# Designing a minibinder against a bacterial carboxypeptidase regulatory-like domain-containing protein

Target sequence: MKSTSRLFAGALALGIALPAWAGSATDYPLPQAKTENGITYMSGGVGKPEANAMREEARHYPLSMVFSAAKDNEFLAAVRVTIKHPSGKEMLSAVSDGPIMLVKLPAGKYTVAAEAHGKTLHRTVQVPARGDRQLSFHWPQA

Starting binder: MKLDYIIAKEVTINGKDVWLEFEIYKDEGQIVPAKFISDEPLTEEELKELEKLYKKYEKKYKKLLQ

Backbone model:
């Protein structure tokens, strides 16, 4: 049984009771989808319940991306993502709100640049006409 | 002040999964403990352990700015 998580400020302060409760991935709202230049995307995955909900939602998005660092339990957010068509057209330029980003793209080939920690990682992806594709971006240091 | 990126660290406290976020400001040489998210309520003792973990990882990540 998974608990409902809550966002709390002042983590260094003592004495604050921080309730959370059990729930499934389907009990947590998804982040609000955004649209930029006709491209719909969703960014989030902060905390296990939201990440699980977004992993389920990923099957409805042709492209999903995960941003991680050197340790298995280290992830990155505020990652600058740029997706370009081979023609040079910039499809999306967005800053991630969490370690998971889902993007609706037409089928085709794209290049994806993800920048964090002063390092830009590049991947080429073939987005299918049906189904979905996952990319993992991994930085050797956090 | 420009946020460069966020490190999210998942830890386990007494069997509970907790996400710790650290905001990285490279120009200022600062790391700011931000928010945490727990999938279960934390007891007062577990919150004290959480504070220790924030201090531990804040020190670790400060080395990345050197």
């Amino acid at each position: 049984m998974k608990s409902t998580s809550r966002l709390f400020a002042g983590a260094l302060a003592l004495g604050i009771a921080l309730p959370a409760w059990a729930g499934s991935a389907t009990d947590y709202p998804l982040p609000q989808a955004k649209t930029e230049n006709g491209i719909t995307y969703m960014s989030g995955g902060v905390g296990k319940p939201e990440a699980n909900a977004m992993r389920e939602e990923a099957r409805h998005y042709p492209l999903s991306m995960v941003f991680s660092a050197a340790k298995d339990n280290e992830f990155l957010a505020a990652v600058r993502v740029t997706i370009k068509h081979p023609s040079g057209k910039e499809m999306l330029s967005a800053v991630s709100d969490g370690p998971i980003m889902l993007v609706k793209l037409p089928a085709g080939k794209y290049t994806v640049a993800a920048e964090a920690h002063g390092k830009t990682l590049h991947r080429t992806v073939q987005v299918p006409a049906r189904g979905d594709r996952q990319l993992s971006f991994h930085w050797p240091q956090a | 002040m420009k946020l460069d990126y966020i490190i999210a660290k998942e830890v386990t406290i007494n069997g509970k999964d907790v996400w710790l976020e650290f905001e990285i400001y490279k120009d200022e040489g600062q790391i700011v403990p931000a928010k945490f998210i727990s999938d279960e309520p934390l007891t007062e003792e577990e919150l004290k352990e959480l504070e220790k973990l924030y201090k531990k990882y804040e020190k670790k990540y400060k080395k990345l700015l050197q």

Every structure here is a computer model, and every effect on binding is predicted from those models rather than measured.

## The binder's sheet and the target's Val46, Gly47 and Phe75

Q: The binder's Ile37, on its third strand, rests against the target's Leu7, Val46 and Gly47. What does Ile37Val do?

A: Predicted binding is essentially unchanged, so the starting design remains the current lead. The binder shifts, and valine, one carbon smaller, only grazes Val46 and Gly47. The lost packing apparently matters little.

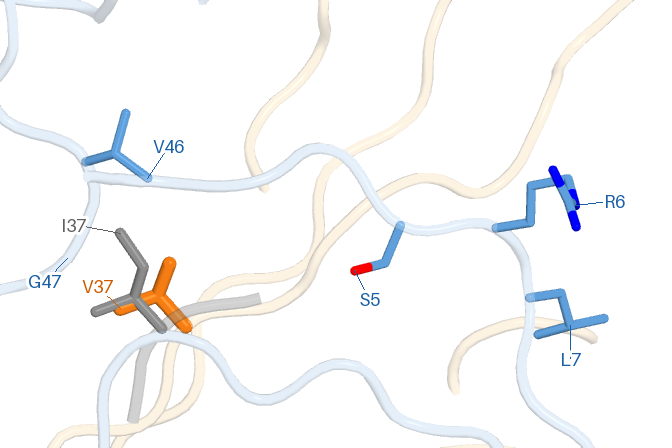
Ile37Val, with the old side chain in gray, the new one in orange, and target residues including Leu7, Val46 and Gly47 in blue. Dashes in these pictures mark polar contacts in a single prediction; the text counts only contacts that most of the models share.

Q: Trp19, on the binder's second strand, lies against the target's Gly47, Phe75 and Pro99. How does Trp19Thr fare?

A: It is predicted to strengthen binding greatly and becomes the current lead. Threonine just brushes the target's Val46 and Gly47, but the binder's Glu10 gains packing against target Lys48 and Asn73. Removing the bulky ring may let neighboring residues settle closer.

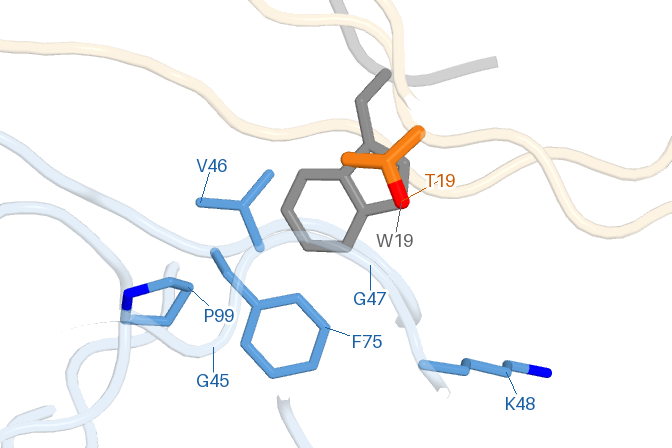
Trp19Thr beside the target's Val46, Gly47, Phe75 and Pro99.

Q: Ala8, on the binder's first strand, touches the target's Phe75 and shares a backbone hydrogen bond with it. What about Ala8Val?

A: This substitution is predicted to strengthen binding and is carried forward. In an adjusted pose, valine keeps both interactions and also reaches the target's Val46 and Pro99. Its branched, nonpolar side chain suits a strand and probably fills this hydrophobic patch better than alanine's methyl group.

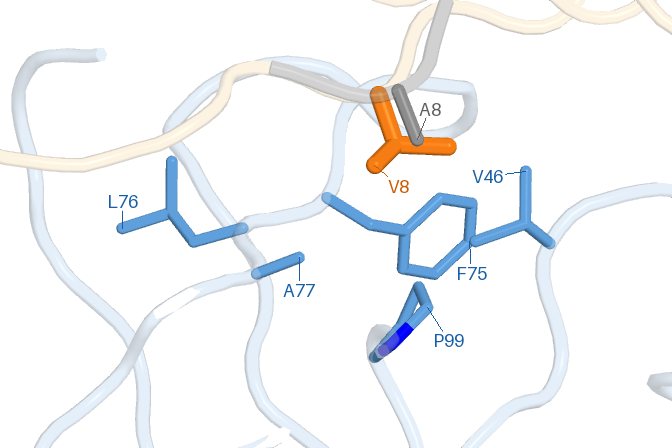
Ala8Val with the target's Val46, Phe75 and Pro99.

## The binder's first and third strands

Q: Ala34, on the binder's third strand, has no consistent target contact. Does Ala34Ser matter?

A: Binding is predicted to stay about level, and the current lead stands. The pose moves and serine skims the target's Ala13, probably too lightly to count.

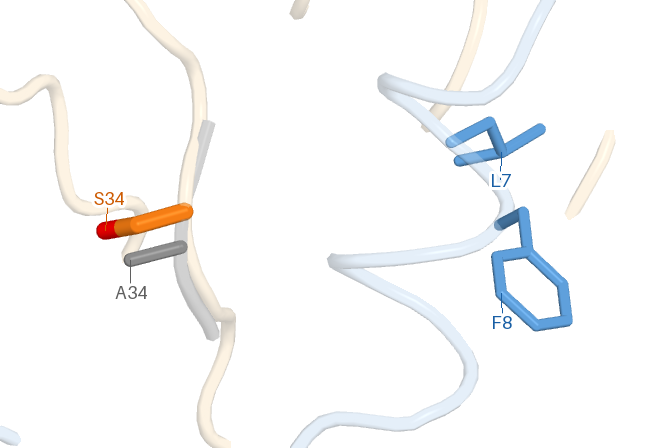
Ala34Ser near the target's Leu7 and Phe8.

Q: The binder's Ile7 (first strand), Asp39 (loop) and Glu51 (helix) touch the target's Ala142, Pro49 and Leu12, respectively, while its loop residue Glu40 has no regular partner. What comes of combining Ile7Phe, Asp39Thr, Glu40Ser and Glu51Tyr?

A: The mutant is predicted to weaken binding severely and is dropped. It cannot be placed reliably on the target. Phenylalanine might crowd the first strand's contacts, but any of the substitutions could be responsible.

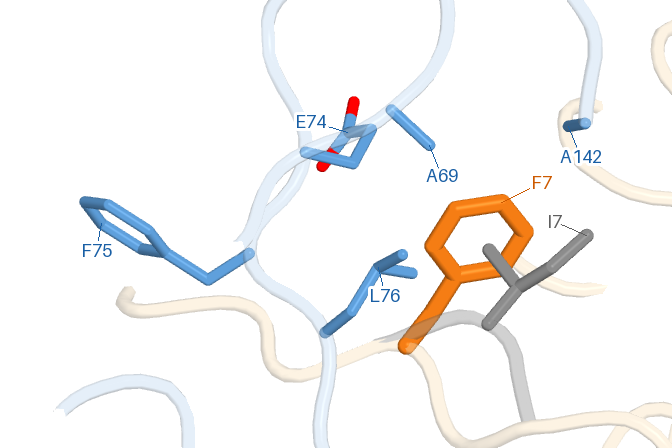
Ile7Phe with the target's Glu74, Phe75, Leu76 and Ala142.

Q: Phe36, on the binder's third strand, makes glancing contact with the target's Leu7. What does Phe36Tyr change?

A: It has little predicted effect on binding and is not kept. After a shift in pose, tyrosine grazes the target's Phe8 instead. Such a peripheral ring may offer the added hydroxyl little to do.

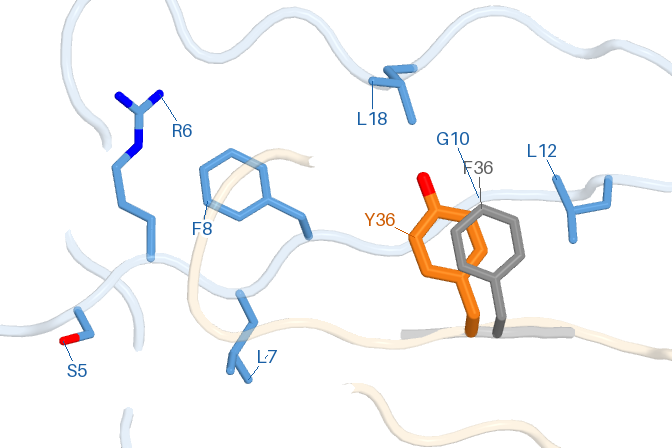
Phe36Tyr near the target's Leu7 and Phe8.

Q: On the binder's first strand, Tyr5 nestles against the target's Leu76, His117 and Ala142 and hydrogen-bonds to Ala142's backbone. Binder Glu10 bonds through its backbone to target Asn73 and touches Phe75. The binder's Ala34 is unengaged, and its helical Lys60 lies near target Lys71. How do Tyr5Met, Glu10Asn, Ala34Trp and Lys60Asp do together?

A: They are predicted to weaken binding sharply, so the current lead stays. In the shifted pose, Met5 retains only His117, Asn10 keeps its backbone bonds but loses Phe75, and the binder's Ile7 and Leu64 leave Ala142. Trp34 brushes target Ala9 and Leu12. The lost packing plausibly outweighs both the removal of a like-charge pairing and a new hydrogen bond from binder Asp4 to His117.

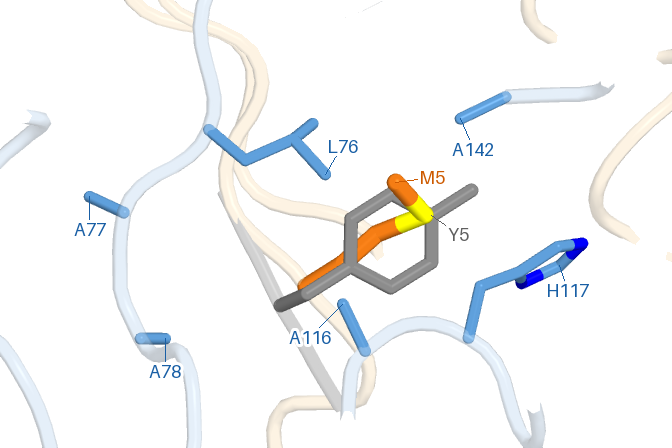
Tyr5Met with the target's Leu76, His117 and Ala142.

Q: The backbone of the binder's first-strand Asp4 hydrogen-bonds to target Arg80, and binder Ile37 contacts target Val46. In the binder's helix, Tyr54 has no lasting contact and Lys60 neighbors target Lys71. What follows from Asp4His, Ile37Met, Tyr54Phe and Lys60Gly?

A: This set is predicted to weaken binding and is left behind. As the binder moves, His4 loses the Arg80 bond and skims target Ala78, Met37 stays on Val46, and binder Phe36 picks up target Leu14. The missing bond could contribute, as could glycine's tendency to destabilize helices.

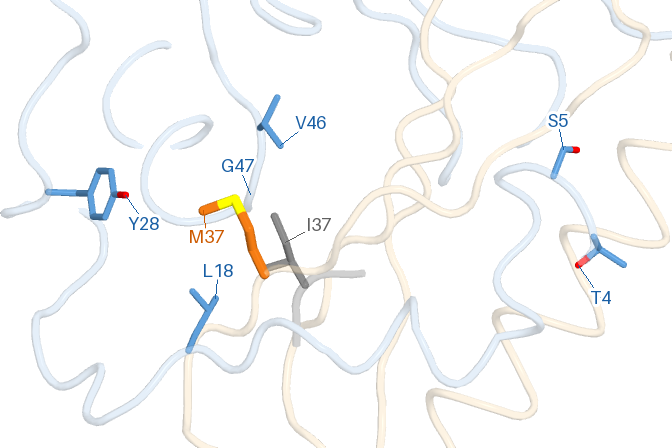
Ile37Met beside the target's Val46 and Gly47.

Q: Binder Val8 sits against the target's Val46, Phe75 and Pro99, and binder Glu10 against Asn73 and Phe75. The binder's second-strand Asp17 forms a salt bridge with target Lys48, while its loop residue Lys26 grazes target His117 and Gly118. What happens with Val8Asn, Glu10Tyr, Asp17Gln and Lys26His?

A: Binding is predicted to weaken greatly, and the mutant is discarded. The pose changes, and Tyr10 gains hydrogen bonds to the backbone of target Gly45 and Gly47. However, Asn8 loses Val46 and Pro99, Gln17 and His26 disengage, and the binder's Thr19 and Glu21 lose their packing. Putting a polar amide on a hydrophobic patch and removing a salt bridge are both likely costs.

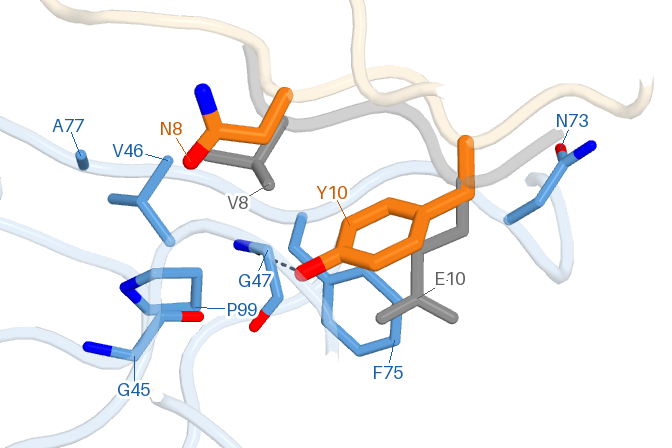
Glu10Tyr and Val8Asn with the target's Gly45, Val46, Gly47, Asn73, Phe75 and Pro99.

Q: On the binder's third strand, Lys35 and Phe36 lightly touch target Val46 and Leu7, respectively. In its loops, Lys26 brushes target His117 and Gly118, and Pro41 has no steady partner. What is the effect of Lys26Thr, Lys35Asp, Phe36Trp and Pro41Leu?

A: The combination is predicted to weaken binding substantially and is not adopted. No dependable bound arrangement emerges, and the faint original contacts do not explain so large a loss. The binder's own fold may suffer, since aspartate is a poor strand former and proline restrains loops.

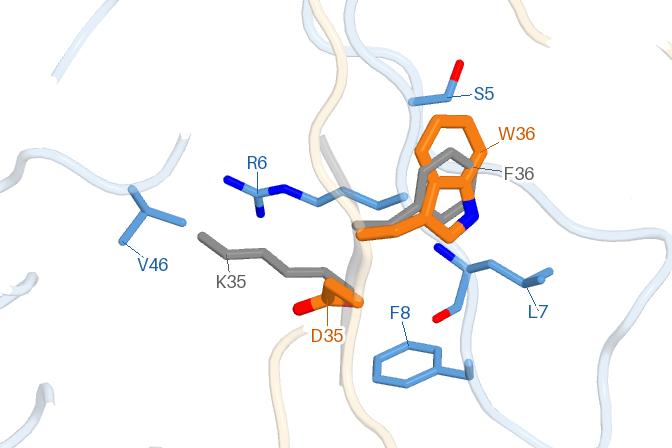
Phe36Trp and Lys35Asp, laid onto the earlier design's pose, near the target's Arg6, Leu7 and Val46.

Q: The binder's Glu23 (second strand), Val32 (third strand) and Leu50 (helix) make no persistent target contact, while its Ile37 touches target Val46. Where do Glu23Gly, Val32Ile, Ile37Val and Leu50Lys take the design?

A: Together they are predicted to strengthen binding, and all four enter the current lead. The binder repositions, with Val37 against target Gly47 and binder Lys26 hydrogen-bonding to the backbone of target His117. The other three new residues remain unengaged, so the benefit may be indirect. No single substitution can be credited, and Ile37Val alone is neutral in the starting design.

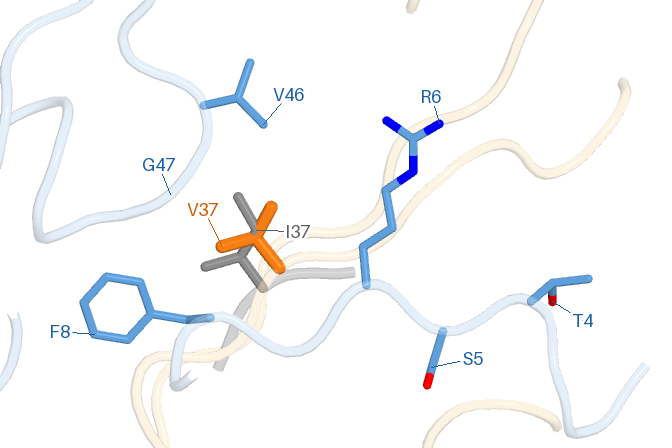
Ile37Val with the target's Arg6, Phe8, Val46 and Gly47.

Q: The binder's Ala34 still lacks a target partner. What does Ala34Ser do in this background?

A: Predicted binding hardly moves, and alanine stays. Serine finds no stable contact either, suggesting that this position lies outside the working interface.

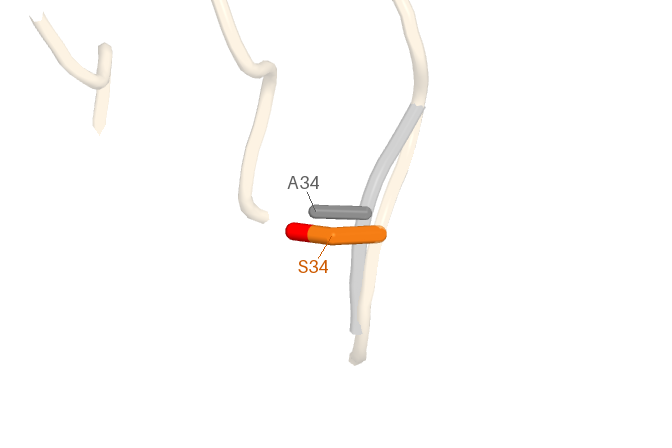
Ala34Ser, with no target residue close enough to be drawn.

## Around the target's Gly47 and N-terminus

Q: The binder's Thr19 now rests on the target's Gly47. What happens on reversing the earlier substitution with Thr19Trp?

A: The reversal is predicted to weaken binding greatly, so threonine is retained. Tryptophan reaches the target's Val46, Gly47 and Pro99, but the binder shifts and its Glu10 comes off target Phe75. Both directions of this swap suggest that a large ring makes its own contacts at the expense of the surrounding fit.

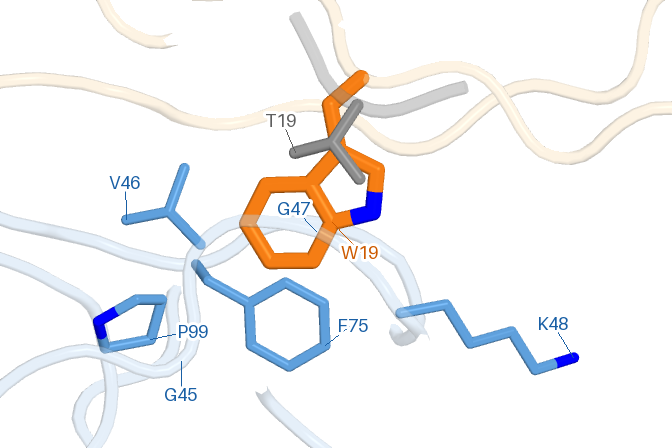
Thr19Trp beside the target's Val46, Gly47, Phe75 and Pro99.

Q: In the current lead, Phe36 just skims the target's Ser5. How does Phe36Tyr fare here?

A: The prediction is for much the same binding, and phenylalanine stays. The pose adjusts and tyrosine has no consistent contact, again suggesting a marginal role at the interface.

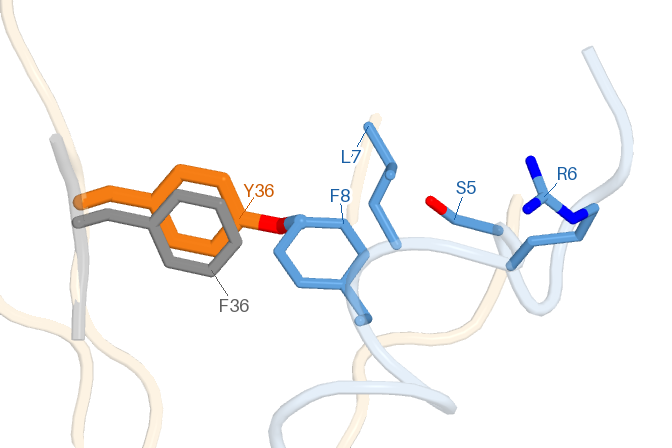
Phe36Tyr near the target's Ser5, Arg6, Leu7 and Phe8.

## Around the target's Leu76 and His117

Q: Binder Tyr5 fits among the target's Leu76, Ala116, His117 and Ala142, hydrogen-bonding to the last two. The binder's Asp4 and Phe36 graze target Ala78 and Ser5, respectively, and its helical Glu44 is unengaged. What do Asp4Ala, Tyr5Glu, Phe36Tyr and Glu44Lys yield?

A: This mutant is predicted to weaken binding by a wide margin and is set aside. In the altered pose, Glu5 touches and hydrogen-bonds to His117 alone, and binder Lys26 loses its bond to that residue's backbone. Ala4 still grazes Ala78, while Tyr36 and Lys44 have no regular partners. Since Phe36Tyr alone is neutral, losing the ring at position 5 is a plausible cause, though it is not isolated.

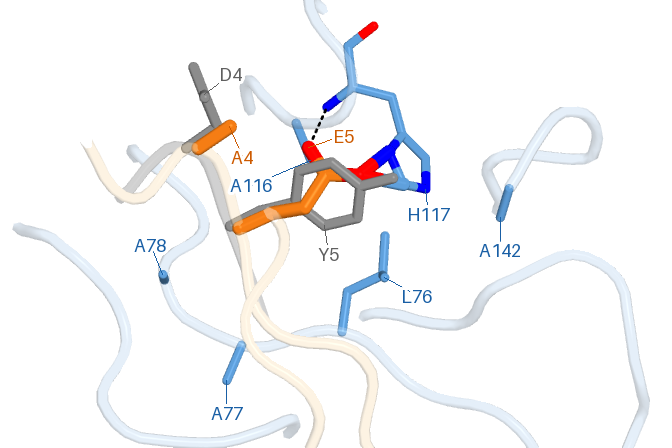
Tyr5Glu and Asp4Ala with the target's Leu76, Ala78, His117 and Ala142.

Q: With Tyr5 in that same niche, the binder's Thr19 touches target Gly47, its Asp39 brushes target Phe8 and Pro49, and its Lys60 sits near target Lys71. What about Tyr5Asn, Thr19Arg, Asp39Met and Lys60Trp?

A: Binding is predicted to weaken drastically, leaving the current lead in place. The modelled placement is too uncertain to assign contacts. Losing the ring at position 5 and adding bulk at position 19 would fit earlier patterns, but their effects cannot be separated from the rest.

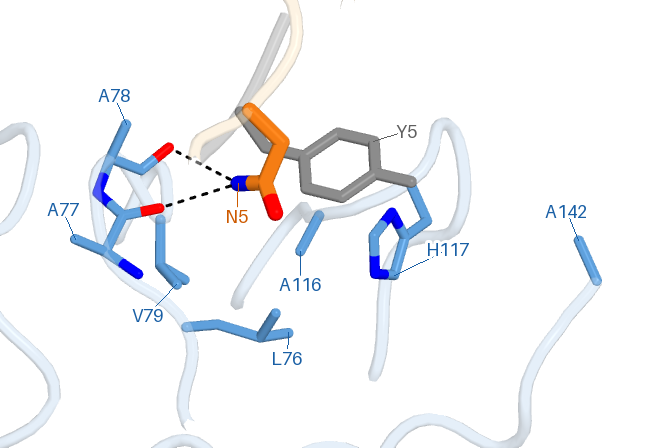
Tyr5Asn with the target's Leu76, Ala116, His117 and Ala142.

## The whole interface

The best design carries Ala8Val, Trp19Thr, Glu23Gly, Val32Ile, Ile37Val and Leu50Lys. Its interface is modelled with confidence, and it is predicted to bind far more strongly than the starting binder.

Final sequence: MKLDYIIVKEVTINGKDVTLEFGIYKDEGQIIPAKFVSDEPLTEEELKEKEKLYKKYEKKYKKLLQ

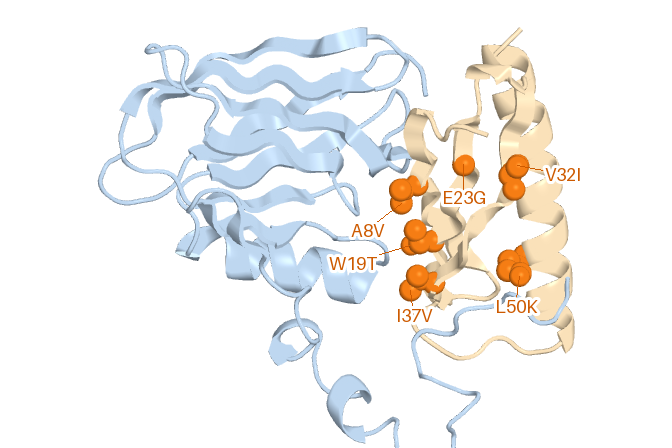
The final complex, with the target in pale blue, the binder in pale orange, and side chains that differ from the start as orange spheres.

The predictions favor a binder whose first strand pairs with the target, using backbone hydrogen bonds from positions 6, 8 and 10 to target Ala77, Phe75 and Asn73. The clearest side-chain preferences are a compact hydrophobic residue such as valine at position 8, facing target Phe75 and Pro99, and a small one such as threonine at position 19, over target Gly47.

Less directly, the combined mutants support an aromatic, hydrogen-bonding tyrosine at position 5 and an acidic residue at position 17 opposite target Lys48. The binder's Lys9 and Tyr61 engage target Glu74 in the model, but neither is tested. Conservative substitutions at binder positions 34, 36 and 37 make little difference alone. The predictions argue against bulk at position 19 and, more tentatively, against a polar residue at position 8, losing the charge at position 17 or giving up the ring at position 5.